The binder, an antibody Fv, covers a patch of an (R)-hydratase from Alphaproteobacteria made up of a strand near the N-terminus, neighbouring loops and parts of nearby helices. Charged side chains mix there with hydrophobic ones.

Target sequence: MGIDGQKAIAEFRITHAEMDVFRALSGDTNPIHDESDYPRRHGFDGAVVYGGLLVAQISRFLGTRLPGPGCVERSITLRYRAPLYVGEPARLIVEVVHANEGLGLVDMKLRIESGSRRIAEGEAAAMLARERVLVEA

Starting design: VH: QVQLVQSGAEVKKPGSSVKVSCKASGYYFTDFGISWVRQAPGQGLEWMGRIFPGGGKTNYAQKFQGRVTITADKSTSTAYMELSSLRSEDTAVYYCAREPFNSFIGMGFEYWGQGTTVTVSS VL: QSVLTQPPSASGTPGQRVTISCSGSSSNIGIFAVNWYQQLPGTAPKLLIYDDNIRARGVPDRFSGSKSGTSASLAISGLQSEDEADYYCAALDDDLDAGVFGGGIKLTVL

Predicted structure:
Amino acid sequence: MGIDGQKAIAEFRITHAEMDVFRALSGDTNPIHDESDYPRRHGFDGAVVYGGLLVAQISRFLGTRLPGPGCVERSITLRYRAPLYVGEPARLIVEVVHANEGLGLVDMKLRIESGSRRIAEGEAAAMLARERVLVEA
Amino acid sequence: QVQLVQSGAEVKKPGSSVKVSCKASGYYFTDFGISWVRQAPGQGLEWMGRIFPGGGKTNYAQKFQGRVTITADKSTSTAYMELSSLRSEDTAVYYCAREPFNSFIGMGFEYWGQGTTVTVSS
Amino acid sequence: QSVLTQPPSASGTPGQRVTISCSGSSSNIGIFAVNWYQQLPGTAPKLLIYDDNIRARGVPDRFSGSKSGTSASLAISGLQSEDEADYYCAALDDDLDAGVFGGGIKLTVL
Repeated sequence: MGIDGQKAIAEFRITHAEMDVFRALSGDTNPIHDESDYPRRHGFDGAVVYGGLLVAQISRFLGTRLPGPGCVERSITLRYRAPLYVGEPARLIVEVVHANEGLGLVDMKLRIESGSRRIAEGEAAAMLARERVLVEA
Repeated sequence: QVQLVQSGAEVKKPGSSVKVSCKASGYYFTDFGISWVRQAPGQGLEWMGRIFPGGGKTNYAQKFQGRVTITADKSTSTAYMELSSLRSEDTAVYYCAREPFNSFIGMGFEYWGQGTTVTVSS
Repeated sequence: QSVLTQPPSASGTPGQRVTISCSGSSSNIGIFAVNWYQQLPGTAPKLLIYDDNIRARGVPDRFSGSKSGTSASLAISGLQSEDEADYYCAALDDDLDAGVFGGGIKLTVL
């Protein structure tokens, strides 16, 4: 049963509640993330979603969809290209570019898009579930 | 508490239009899309379209393209679905619906309006 | 004729495990999450499972969802008479740029 070349897509949006939780968790008070006039005064269309919340969406996707439950994330690299705004729908696209089923290693390409806008792009690597040896850190 | 409250039942003549409202409360209206789903008597569920109220982005099922218009009024936290050129087969219960807080966007609707019966008869 | 195909009916006996199927394609179930609904006669649909395998609030753990390739299954263990209902699968479809429901399956509990 191979996952090499497999593609999966999740649509998502970041809510006000998630922004509040991330602010509290991280201590990131950068005002570009505020529901205020500051983001617009600095060239944004509204409160900018935390880049860490985009990584959180990727982590959730990897652990629940592809490769799926029990996988161990080895790396996530994400490069930000454009802002995503609170409530704005986006599409996470994940493609397995190489899977070594014998060693349980999976390499993936990632991109995040909103309409025609490329929000972010990057890569991930994971180990497939073979037995319950380690829990993700 | 999340609530979706729809406008009341409608009786319409063929060829006319209907506009059903869905007032949302208990959450930030612009955080979630609203989908519209209908069910004709004795039939299955049929997705009509959705709107993301923040930017006004819409998606429509091909079957309804050109006849359906979905809109949102952010100031009243209300979504609307208007279906034109009504025919007898448009007789159905029309629902608005929204996803769970922790879901990806999709077809998982945890919150439903009470439904609006639209009857198209002469 | 539905984009997502479900058999029209299924049956089981109280206490048994039943599996309800949904067949799609690479444009829907193959790349998007599957969701499951229960609908009792005369009522609005109730979400059972979203994001392939996550139970909605208040849904007992005897309901479970799974997906393999372009097919999905809803399993009901410990079948009860009140589980007699219509069941629908649902997913987004990339080719249609739309949501789709299966045609529904009537589950009878004998």

Every structure and outcome here is computed, with each candidate judged by a predicted interface score and never by experiment. Binder residues carry H: (heavy chain) or L: (light chain), target residues have no prefix, and numbering is sequential along each chain.

Q: In CDR-H3, H:Phe104 rests against the target's Ala10, Phe12, Arg60, Phe61 and Arg65. What does H:F104Y do?

A: The score hardly moves, so phenylalanine stays. Tyrosine gives up that packing and only grazes Glu11, while other binder residues gain contacts with Arg13, which may offset the loss.

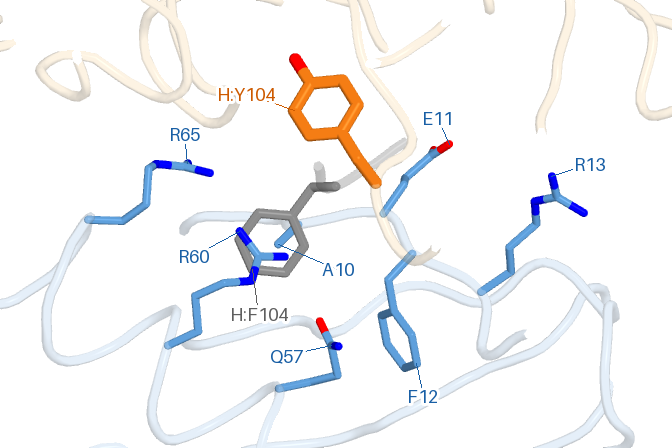
H:F104Y near Ala10, Phe12, Arg60 and Arg65, with the old side chain gray, the new one orange and target residues blue. The close-ups each come from a single predicted structure, whose polar contacts are dashed; the text goes by what most predictions agree on, which may be fewer bonds.

Q: H:Ile105 makes a backbone-to-backbone hydrogen bond with Glu11 and lies against Glu11, Phe12, Arg13 and Pro89. How does H:I105V fare?

A: It ties with the best design so far and is not kept. The shorter valine misses Pro89 but retains the other contacts, suggesting that isoleucine's extra carbon adds little.

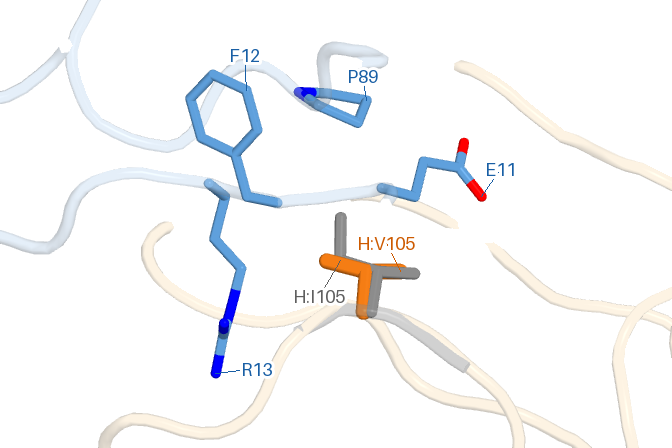
H:I105V with Glu11, Phe12, Arg13 and Pro89.

Q: H:Lys57, in CDR-H2, just brushes Pro89. What follows from H:K57F?

A: This candidate is predicted to bind more weakly and is dropped. The ring settles on Pro89, but H:Tyr28 loses its packing on His16 and H:Asp31 its hydrogen bonds to it. A shifted pose may cost more there than it gains elsewhere.

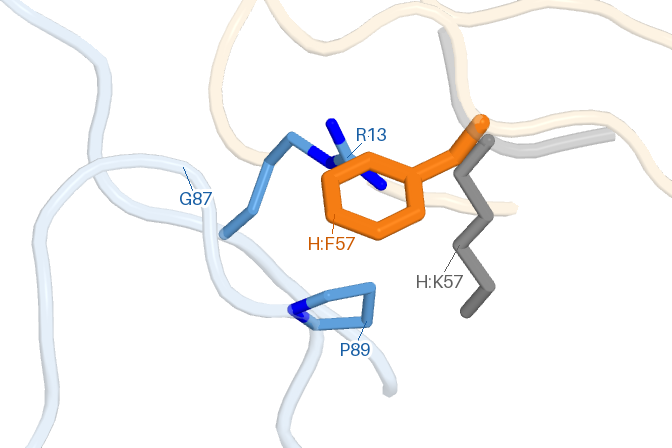
H:K57F with Arg13, Gly87 and Pro89, the old binder overlaid on the new pose.

Q: In CDR-H1, H:Tyr28 leans on His16, and H:Phe32 on Arg13 and Thr15. What happens with H:Y28R and H:F32R together?

A: The pair is far inferior by the score and is rejected. The binder cannot be placed reliably, so its new contacts are unknown. Trading aromatic packing for positive charge near Arg13 is a plausible cause, though neither edit can be blamed alone.

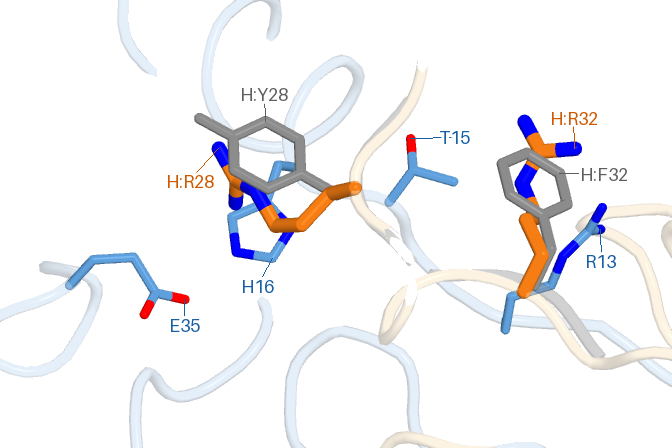
H:Y28R and H:F32R overlaid on the earlier pose, with Arg13, Thr15, His16 and Glu35.

Q: H:Asp31 touches Thr15 and His16, hydrogen bonding to the latter's backbone and side chain, while H:Ile105 lies along Glu11 to Arg13. What comes of H:D31H with H:I105N?

A: Predicted binding is much weaker, and both edits are discarded. No dependable pose emerges. Histidine may disrupt the bonds to His16, or asparagine may fit poorly against the strand, but their effects cannot be separated.

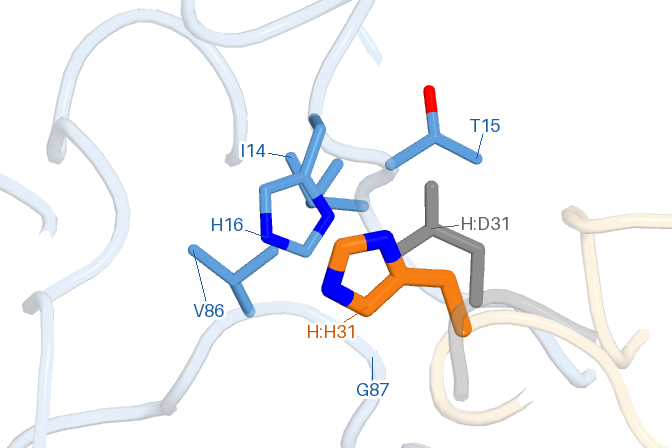
H:D31H overlaid on the earlier pose, with Ile14, Thr15, His16, Val86 and Gly87.

Q: H:Phe101, in CDR-H3, has only a glancing contact with Arg13. How does H:F101E compare?

A: It is superior by the score and becomes the best design so far. The glutamate has no consistent target contact, although L:Ala33 now meets Arg65. The contacts do not explain the gain, but a negative charge may suit this arginine-rich surface better than an underused hydrophobic ring.

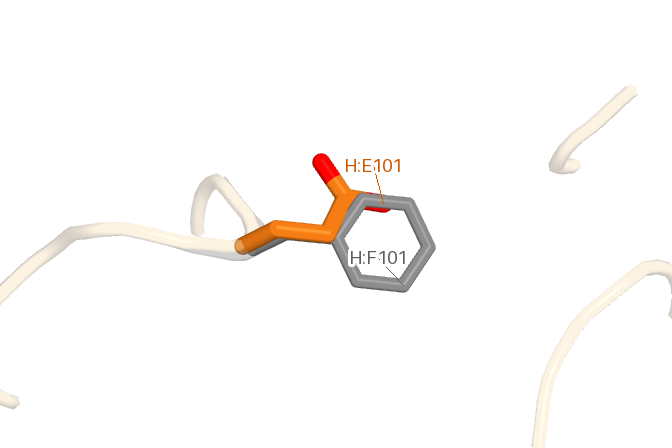
H:F101E, with no target residue close enough to draw.

Q: H:Gly54, in CDR-H2, makes no lasting contact with the target. What is the effect of H:G54Y?

A: The candidate is predicted to bind more tightly, and the edit is carried forward with H:F101E. Tyrosine lies against Tyr85, Gly87 and Glu88, and L:Asp51 gains a salt bridge to Arg60. The ring probably helps by covering a loop that glycine cannot reach.

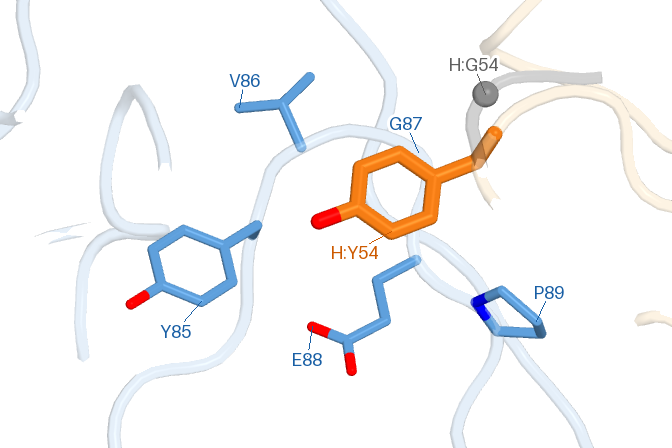
H:G54Y beside the target loop from Tyr85 to Pro89.

Q: In CDR-L1, L:Phe32 sits against Ile9. Where does L:F32Q rank?

A: It is about level with the best design so far, which stands. Glutamine leaves Ile9 and only skims Arg65, and H:Asn102 loses its backbone hydrogen bond to Arg60. Neither lost contact seems decisive.

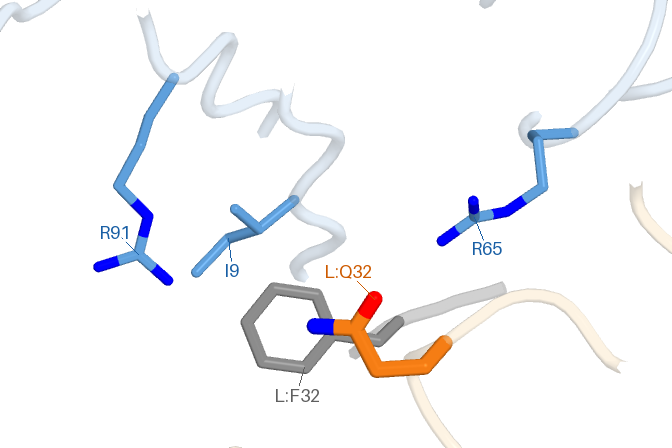
L:F32Q with Ile9, Arg65 and Arg91.

Q: H:Ile105 still contacts Glu11, Phe12, Arg13 and Pro89, and L:Asp52 in CDR-L2 forms a salt bridge with Arg65. What do H:I105S and L:D52E do together?

A: By the score this candidate is superior, so both edits are kept. Serine scarcely reaches Glu11, while the glutamate preserves the bridge to Arg65. The backbone bond with Glu11 now comes from H:Phe104, L:Phe32 gains packing on Arg91, and L:Asp51 loses its bridge to Arg60. A smaller residue may let CDR-H3 resettle, or the longer acid may reach Arg65 more comfortably; neither edit is tested alone.

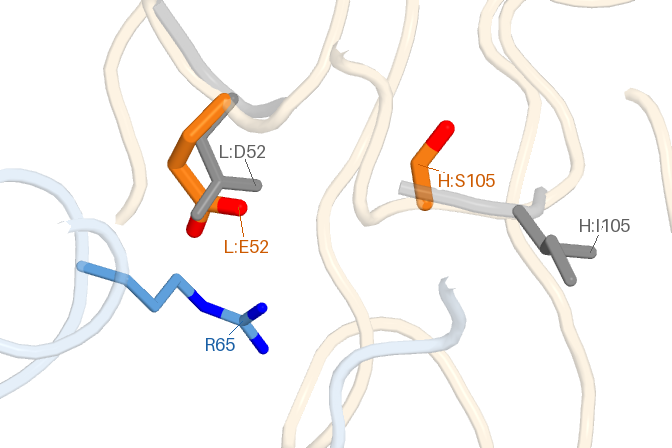
H:I105S and L:D52E with Arg65, the old binder overlaid on the new pose.

Q: H:Ser103 lightly touches Glu11, Phe12, Arg13 and Arg60, while L:Phe32 rests on Ile9 and Arg91. What results from H:S103V plus L:F32W?

A: The pair is expected to bind far more weakly and is set aside. Yet the valine's backbone hydrogen bonds to Arg13, and tryptophan spreads over Ile9, Ala10, Glu11 and Arg91. These contacts do not account for the drop, though extra bulk at either position could strain the fit.

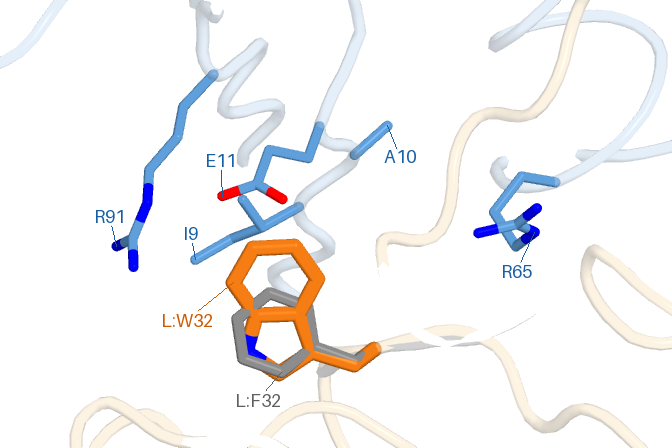
L:F32W with Ile9, Ala10, Glu11, Arg65 and Arg91.

Q: With L:Phe32 still against Ile9 and Arg91, how does L:F32L do?

A: Predicted binding is essentially unchanged, and phenylalanine remains. Leucine holds on to Ile9 but not Arg91. Like the glutamine result, this suggests that the position does not need a ring.

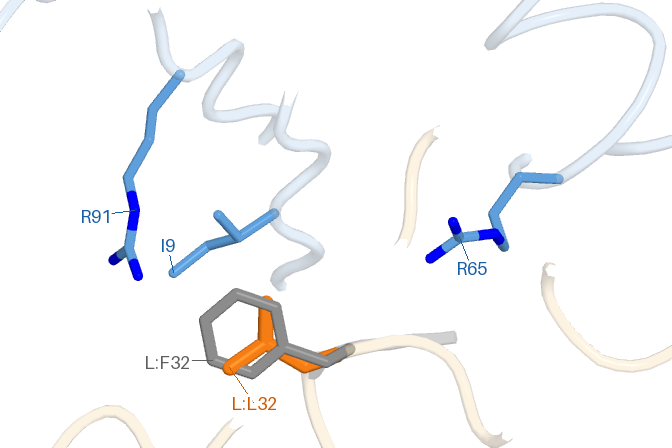
L:F32L with Ile9, Arg65 and Arg91.

Q: H:Gly106, in CDR-H3, is only marginally in contact with Glu11. What does H:G106R bring?

A: The candidate is inferior by the score, so glycine stays. Arginine forms a salt bridge with Glu11, packs against Glu11 and Phe12, and hydrogen bonds to their backbones. These additions leave the result unexplained; burying a large charged group or losing glycine's flexibility may outweigh them.

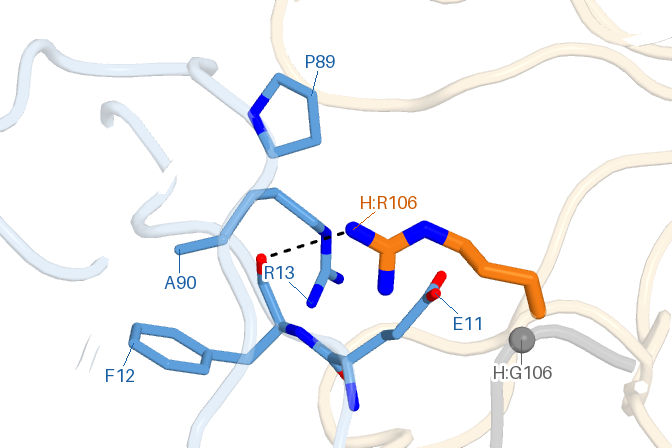
H:G106R with Glu11, Phe12, Arg13, Pro89 and Ala90.

Q: H:Phe32 lies against Arg13 and Thr15. What happens when H:F32Y adds a hydroxyl?

A: The score shows no real difference, and the edit is not adopted. Tyrosine keeps the packing on Thr15 but loses that on Arg13, so either ring appears adequate.

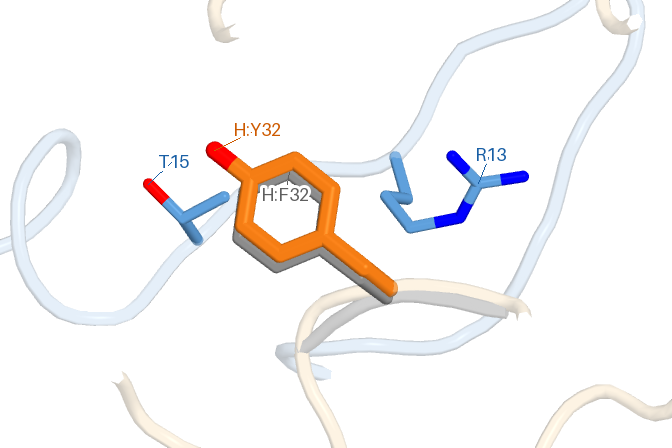
H:F32Y with Arg13 and Thr15.

Q: H:Asn102, in CDR-H3, hydrogen bonds to Arg60 through its backbone. How does H:N102L turn out?

A: It is on a par with the best design so far, and asparagine is retained. Leucine packs against Arg60 in place of the hydrogen bond, perhaps an even exchange.

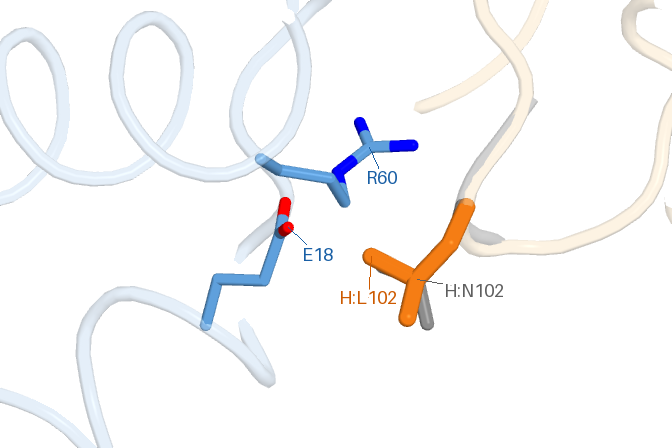
H:N102L with Glu18 and Arg60.

The best design overall carries H:G54Y, H:F101E, H:I105S and L:D52E. It is far superior to the start by the score, and its interface is predicted with confidence.

Final design: VH: QVQLVQSGAEVKKPGSSVKVSCKASGYYFTDFGISWVRQAPGQGLEWMGRIFPYGGKTNYAQKFQGRVTITADKSTSTAYMELSSLRSEDTAVYYCAREPENSFSGMGFEYWGQGTTVTVSS VL: QSVLTQPPSASGTPGQRVTISCSGSSSNIGIFAVNWYQQLPGTAPKLLIYDENIRARGVPDRFSGSKSGTSASLAISGLQSEDEADYYCAALDDDLDAGVFGGGIKLTVL

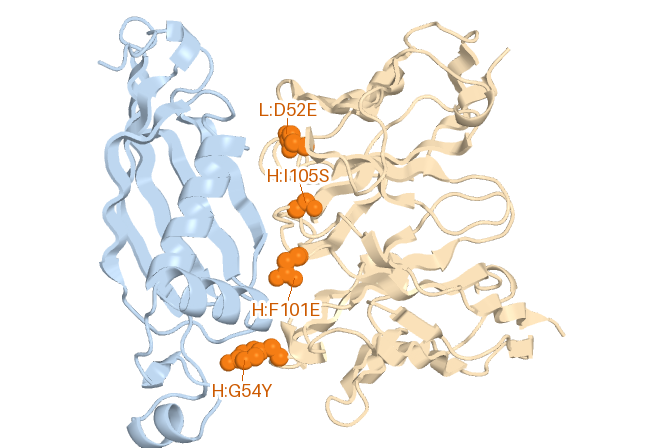
The final complex, with the target pale blue, the binder pale orange and side chains that differ from the start as orange spheres.

The predictions favor a binder that follows the target from Ile9 to Arg13 with backbone hydrogen bonds, supplied in the final model by L:Ile31, H:Phe104 and H:Glu101. Aromatic side chains provide much of the packing: H:Phe104 on Ala10, Phe12, Arg60 and Phe61, H:Tyr54 and H:Phe52 on the loop from Tyr85 to Pro89, H:Tyr28 on His16, and H:Phe32 on Arg13 and Thr15. Polar partners complete the interface, with H:Asp31 bonding to His16 and salt bridges joining H:Arg50 to Glu11, L:Glu52 to Arg65 and L:Asp94 to Arg91.

They also favor tyrosine over glycine at H:54, glutamate over phenylalanine at H:101, and serine at H:105 when paired with L:Glu52. L:32 tolerates leucine or glutamine, H:102 leucine, and H:32 and H:104 tyrosine. The predictions argue against phenylalanine at H:57 and arginine at H:106, despite their added contacts, and strongly against the pairs H:Y28R with H:F32R, H:D31H with H:I105N, and H:S103V with L:F32W.